The starting design is a 64-residue helical minibinder that lays its second and third helices against the target, a YpoC-like domain-containing protein. Nothing here is measured: all structures and effects on binding are computed predictions.

Target: MKEELIVLEASIDEAIKNRKMKQKENQQKIDRYYQLLIDILNEINEIDSTDRQLDYDKKPLNFNDRIEYFESHKYQYMGYEQIKTMMKEVLKLKAVHDLKKKK

Starting design: SAEEHRKATAGMSKDEKLVYLHKAHEKALSDLIENGKGLSYRTAQAIAARQFKMFKELWKEAAQ

The predicted pose of the binder on its target:
Amino acid sequence: MKEELIVLEASIDEAIKNRKMKQKENQQKIDRYYQLLIDILNEINEIDSTDRQLDYDKKPLNFNDRIEYFESHKYQYMGYEQIKTMMKEVLKLKAVHDLKKKK
Amino acid sequence: SAEEHRKATAGMSKDEKLVYLHKAHEKALSDLIENGKGLSYRTAQAIAARQFKMFKELWKEAAQ
Repeated sequence: MKEELIVLEASIDEAIKNRKMKQKENQQKIDRYYQLLIDILNEINEIDSTDRQLDYDKKPLNFNDRIEYFESHKYQYMGYEQIKTMMKEVLKLKAVHDLKKKK
Repeated sequence: SAEEHRKATAGMSKDEKLVYLHKAHEKALSDLIENGKGLSYRTAQAIAARQFKMFKELWKEAAQ
């Protein structure tokens, strides 16, 4: 999972830099990145689903507004940077969650 | 404030303004989390929402 995130981020960053975000292949990378965010959110909240929930106990600050902004600017720098920042926040929450489970 | 960010970015290109403003938003959230440990969840959310509203206006202006 962490290795896939690193590869996806590098690929998306490159596609944005080279102005190739209108290509379906690159849009699919953002869609995959979003799904990984939701999978991790569901995991840390003990939810067995692939779907985004209406509410989470453990989530980034102002999550719903920021997700709406992402959806409105989905395949652009402005939307991607918002979801990228939320991924950093969710990974910190996951680290806390994993420690409490005493791996 | 919004006006301080407008002044700080006045000489930047469109792309430079957007990068600066996204980093400023990320820093504001990080500061809120680090320095706001005495705040209730509801209060922290209200502050985060107010900050995001300001940054959305700044991003819209910079993208024009």

From helix 2, binder H22 rests against target Y77, M78 and E81, while binder E26 pairs with target K88. From helix 3, binder Q45 meets the target loop around N62, and binder F52, K56 and W59 gather around target Y69. All substitutions are in the binder, and each mutant is built on the current lead, initially this design.

The first mutant combines Q45M and A63F. Q45 hydrogen-bonds to the backbone of target N62, and A63 has no steady contact. The pair likely disfavors complex formation strongly. No reliable pose emerges. Methionine cannot replace the amide's hydrogen bond, a plausible cause, though A63F may contribute.

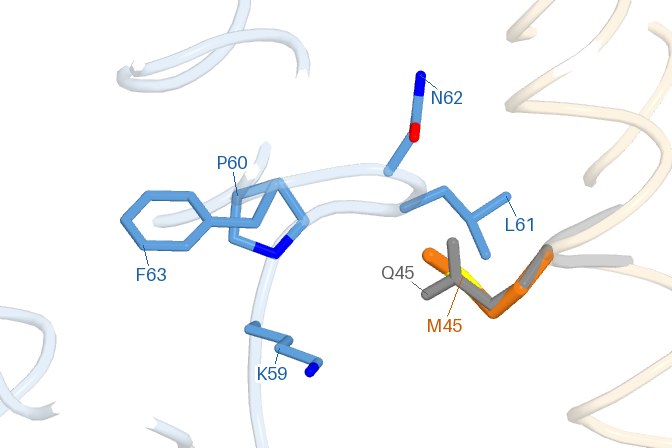
Q45M laid onto the earlier pose near target L61 and N62, with the old side chain gray, the new one orange and target residues blue. Here and below, any dashes link polar atoms that lie close in one sampled model; the description keeps to bonds found in a majority of the models.

Next come L18V and H25R. L18 grazes target Y77, and H25 grazes target R66 and Q82. Think of the pair as a large downgrade to predicted binding. The mutant cannot be placed with confidence. An arginine near target R66 may bring like charges together.

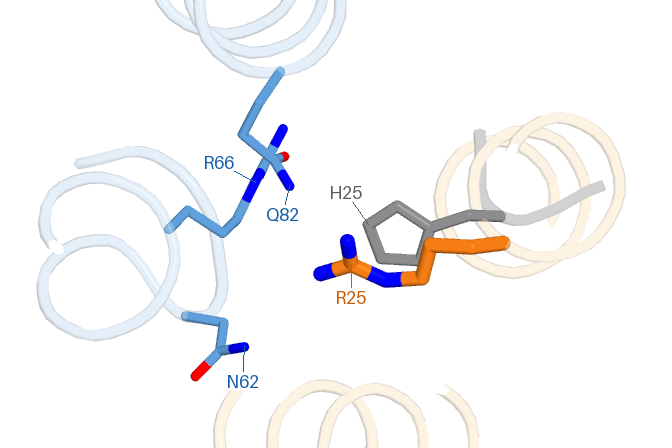
H25R with target N62, R66 and Q82.

E26R and L32F alter a glutamate that touches target T85 and pairs with K88, and a leucine that rests on target L61. For modelled binding, the result is a loss relative to the current lead. R26 keeps T85 but switches its salt bridge to target E81, which binder H22 no longer touches. F32 stays on L61. The charge reversal may be a poor trade.

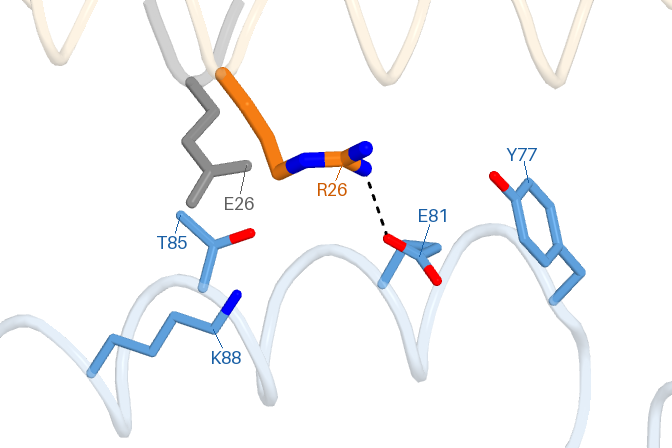
E26R with target E81, T85 and K88.

Q45E and F52D change the residue bonded to the target N62 backbone and the ring lying across target D65, R66, Y69 and Q82. The predicted affinity trails far behind that of the current lead. There is no dependable pose. Aspartate gives up a broad nonpolar surface and brings negative charge near target D65, either of which could be costly.

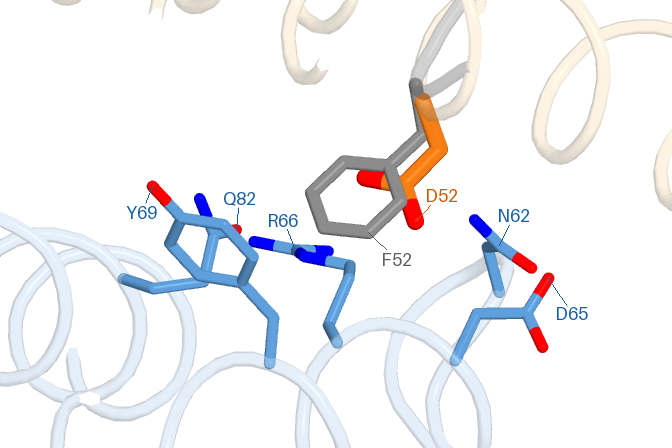
F52D laid onto the earlier pose near target D65, R66 and Y69.

H22F replaces the histidine against target Y77, M78 and E81, and A44R replaces an alanine that just reaches target L61. In the model, the pair seems to favor complex formation, and this mutant becomes the current lead. F22 keeps the histidine's partners and adds target Y69, while R44 remains peripheral and binder F52 loses target Q82. A less polar ring may suit this aromatic and methionine patch, though neither substitution is tested alone.

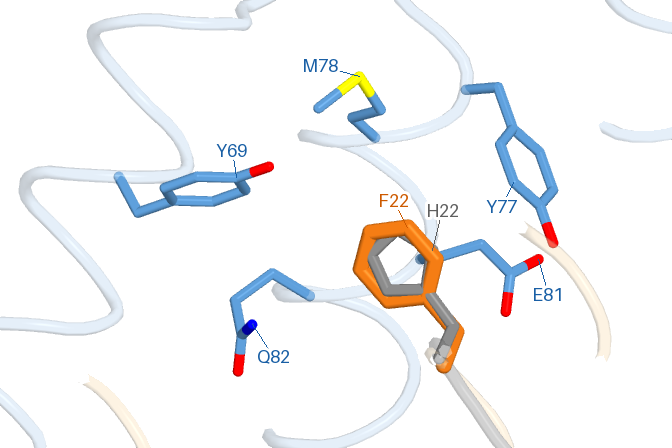
H22F with target Y69, Y77, M78 and E81.

H25Y and Q45D follow. H25 only skims target R66 and Q82, and Q45 bonds to the target N62 backbone. The mutant shows greatly improved predicted binding and becomes the current lead. Y25 hydrogen-bonds to R66 and Q82 and leans on the latter, while D45 preserves the backbone bond. Helix 2 also resettles: binder L18 gains target M78, binder V19 gains target Y77, binder F22 trades Y77 for Q82, and binder E26 leaves target T85. Tyrosine's longer reach is a plausible explanation, although D45 may share the credit.

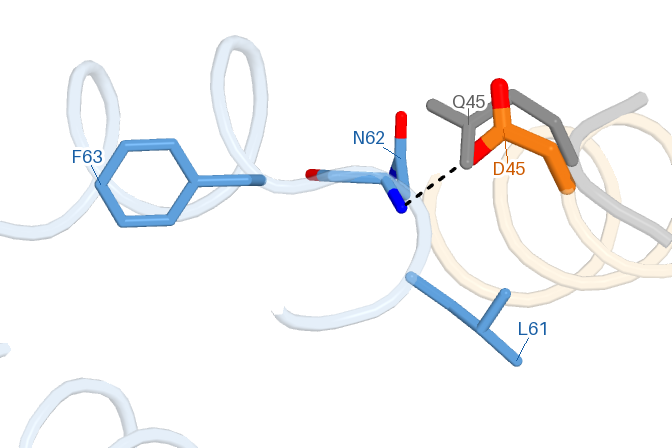
Q45D with target L61, N62 and F63.

D15N and D45L remove two carboxylates, one paired with target R19 and the other bonded to the target N62 backbone. They likely disfavor complex formation by a wide margin. N15 finds no steady partner, and L45 touches target L61 instead. Binder L32 and R44 slip off L61, and binder Y25 stops leaning on target Q82. Nonpolar contact apparently does not repay the lost polar links.

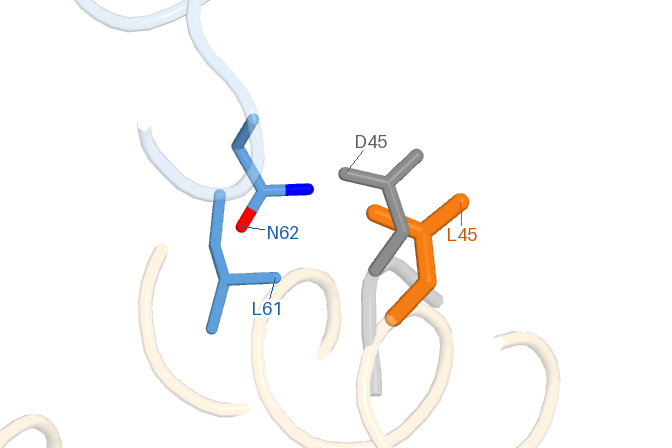
D45L with target L61 and N62.

Y41T and D45N change a tyrosine resting on target L61 and the aspartate bonded to the target N62 backbone. Think of them as neutral for predicted binding, so the current lead stays. T41 has no steady contact, but N45 keeps the bond and binder L29 reaches L61. This suggests that position 45 needs a hydrogen bond more than a charge, and that the ring at 41 is dispensable.

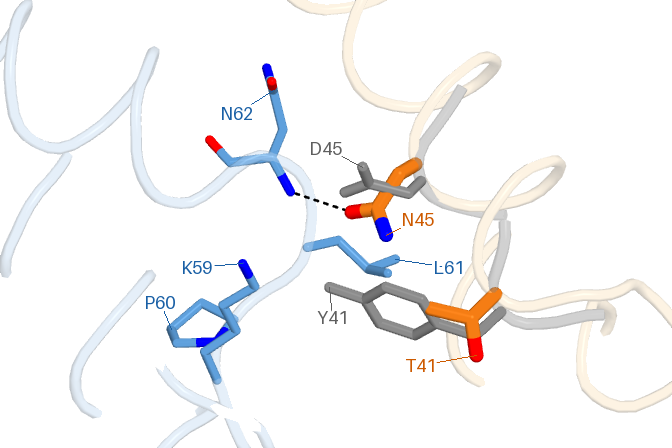
D45N and Y41T with target K59, P60, L61 and N62.

R44W and A48D replace two residues that now both sit against target L61. Modelled binding suffers a large loss relative to the current lead. No trustworthy pose results. A bulky indole might crowd the loop, and a carboxylate is a poor neighbor for leucine.

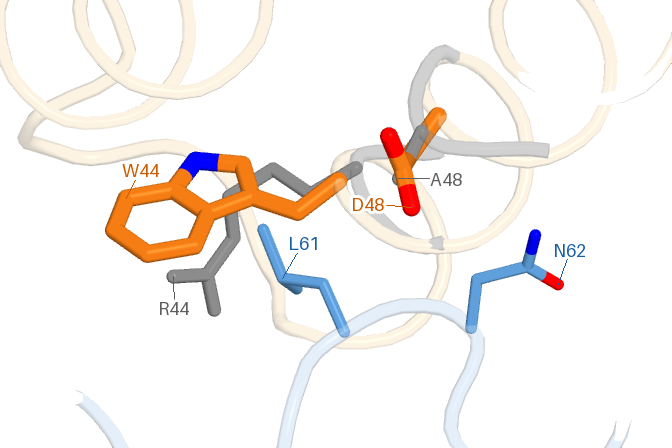
A48D and R44W with target L61 and N62.

The next mutant carries L32Y and A49Q. L32 lies on target L61, and A49 brushes target N62 and D65. Its computed affinity trails that of the current lead. Q49 makes fuller contact with N62, but Y32 only skims L61 and binder Y25 no longer leans on target Q82. A looser fit around L61 may outweigh the added contact.

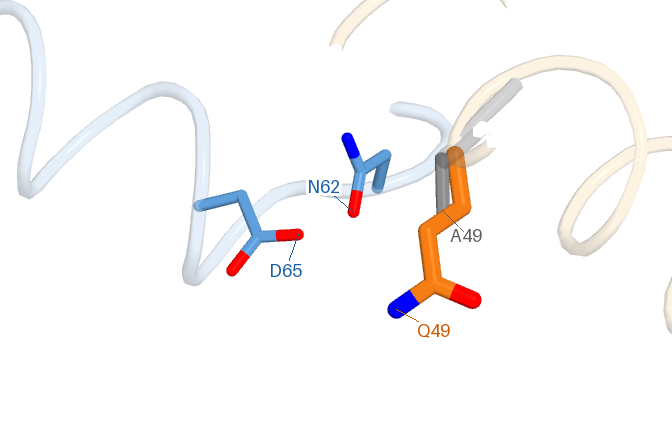
A49Q with target N62 and D65.

V19L and L32S change the residues resting on target Y77 and L61, respectively. Relative to the current lead, they seem to disfavor complex formation in the model. Both contacts become marginal, although binder E26 gains target T85 and binder L29 gains target R66. Serine is probably too small and polar to cover L61, and leucine may fit Y77 less well than valine.

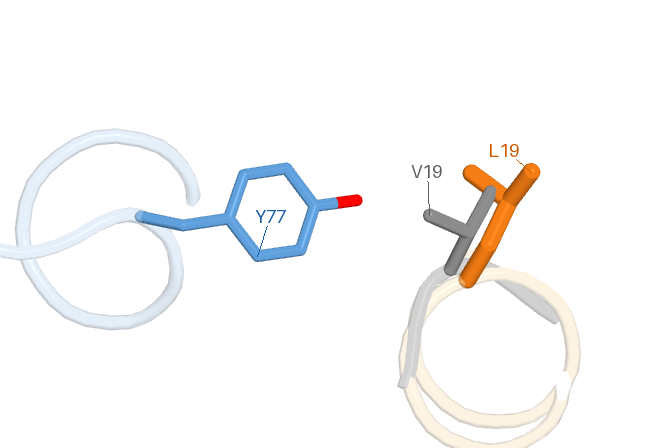
V19L with target Y77.

Y25S and L32I replace the tyrosine bonded to target R66 and Q82 and the leucine on target L61. The mutant shows sharply reduced predicted binding. S25 has no steady partner, and I32 scarcely reaches L61. Binder D15, L18 and F22 lose target R19, M78 and Q82, respectively, while F22 regains target Y77 and binder Y41 bonds to the backbone of target K59 and P60. Serine keeps a hydroxyl but presumably cannot span the gap.

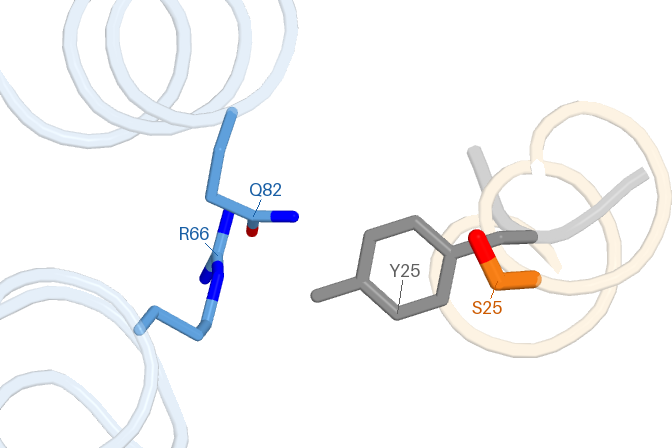
Y25S with target R66 and Q82.

Y41F and A48R both alter residues in contact with target L61. Together they likely disfavor complex formation heavily. The model finds no convincing pose. Since threonine was tolerated at 41, the lost tyrosine hydroxyl is a less likely cause than a long, charged side chain at 48.

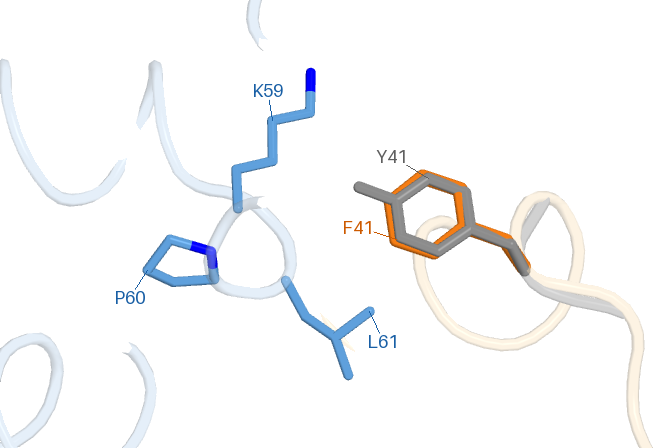
Y41F laid onto the earlier pose near target K59, P60 and L61.

Y41R and D45E revisit the tyrosine on target L61 and the aspartate bonded to the target N62 backbone. Think of this pair as an upgrade to predicted binding, making it the current lead. R41 retains L61 and hydrogen-bonds to the backbone of target K59. E45 keeps the N62 bond and adds contact with L61. Both long side chains seem able to cover the leucine with their stems while their tips bind the backbone. Glutamate's tolerance here also points to F52D as the problem in the earlier Q45E mutant.

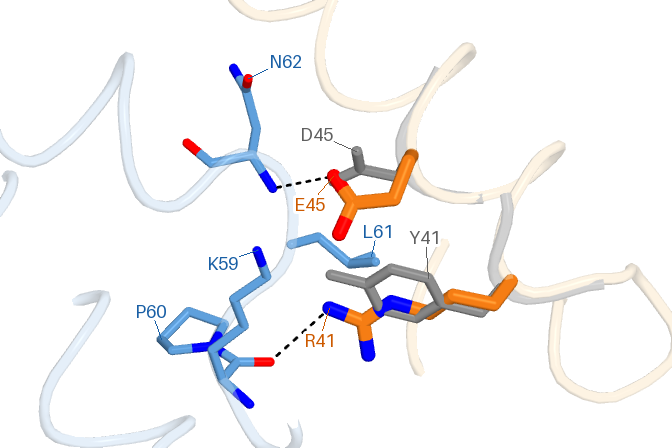
Y41R and D45E with target K59, P60, L61 and N62.

E34Q and F52N change a glutamate paired with target K92 and the ring over target D65, R66 and Y69. For computed binding, the result is a large loss against the current lead. Q34 has no steady partner, and N52 touches target N62 and D65, hydrogen-bonding to the latter. The pose shifts, and binder D15, L18 and V19 lose their partners. New contacts from binder F22, Y25 and E26 apparently cannot replace the ring and the salt bridges.

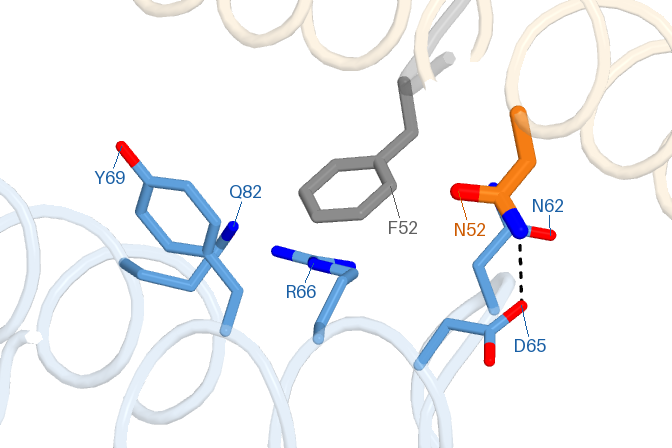
F52N with target N62, D65, R66 and Y69.

A49N and W59F replace an alanine grazing target N62 and a tryptophan spanning target Y69 and M78. The predicted affinity falls below that of the current lead. N49 hydrogen-bonds to target N62 and D65, but F59 retains only M78. The smaller ring may give up more than these bonds recover.

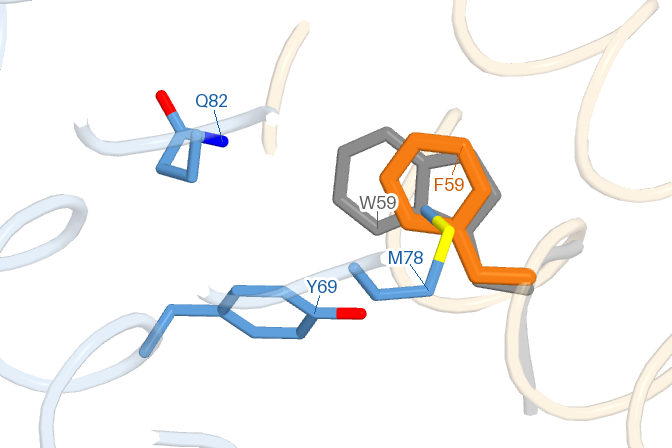
W59F with target Y69, M78 and Q82.

E45L and F52A alter the glutamate on target L61 and N62 and the ring over target D65, R66 and Y69. In the model, they seem to disfavor complex formation severely. The binder has no reliable placement, probably because a backbone hydrogen bond and a broad contact surface disappear together.

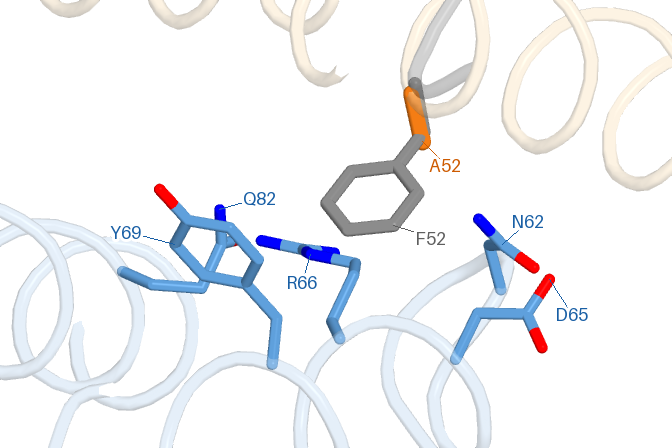
F52A laid onto the earlier pose near target D65, R66 and Y69.

A49S and W59L change the alanine near target N62 and the tryptophan on target Y69 and M78. The mutant shows reduced predicted binding. S49 only brushes target N62 and D65, L59 merely grazes Y69, and binder Y25 loses target Q82. Again, a smaller residue at 59 seems unable to bridge the patch, although position 49 changes in both cases.

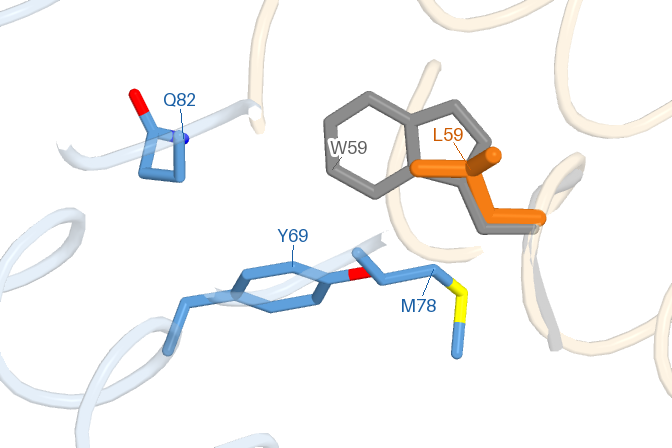
W59L with target Y69, M78 and Q82.

The best design overall is the Y41R and D45E mutant, which carries H22F, H25Y, Y41R, A44R and Q45E relative to the start. It has a confidently modelled interface and is predicted to bind far better than the starting design.

Final design: SAEEHRKATAGMSKDEKLVYLFKAYEKALSDLIENGKGLSRRTREAIAARQFKMFKELWKEAAQ

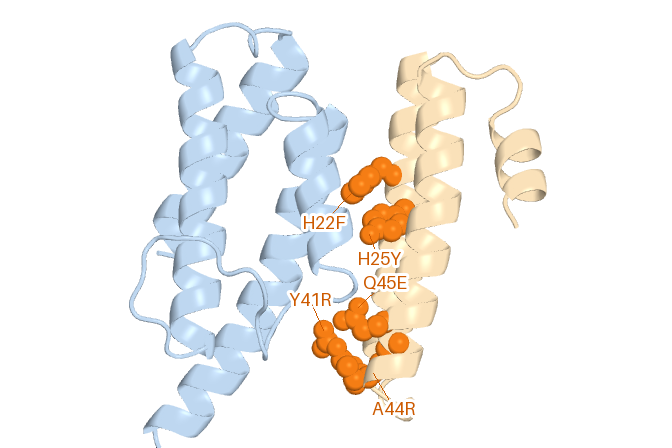
The final complex, with the target pale blue, the binder pale orange and side chains that differ from the start as orange spheres.

Because substitutions come in pairs, preferences at individual positions remain inferences. On the target's helices, the predictions favor aromatic binder residues: F22 against M78, E81 and Q82, Y25 hydrogen-bonding to R66 and Q82, F52 across D65, R66 and Y69, and W59 bridging Y69 and M78. Binder L18 and V19 add nonpolar cover on target M78 and Y77.

At the target loop, the predictions favor surrounding L61 with binder L32, a small A48 and the stems of R41, R44 and E45. Position 45 needs a polar tip for the target N62 backbone, and arginine at 41 can reach the target K59 backbone. Acidic binder residues at 15, 26 and 34 complement target R19, K88 and K92.

The predictions argue against shrinking binder residues 25, 52 or 59, making 45 nonpolar, putting charge at 48, replacing L32 or removing those acids. Added polar contacts at 49 bring no net predicted gain in the combinations tried.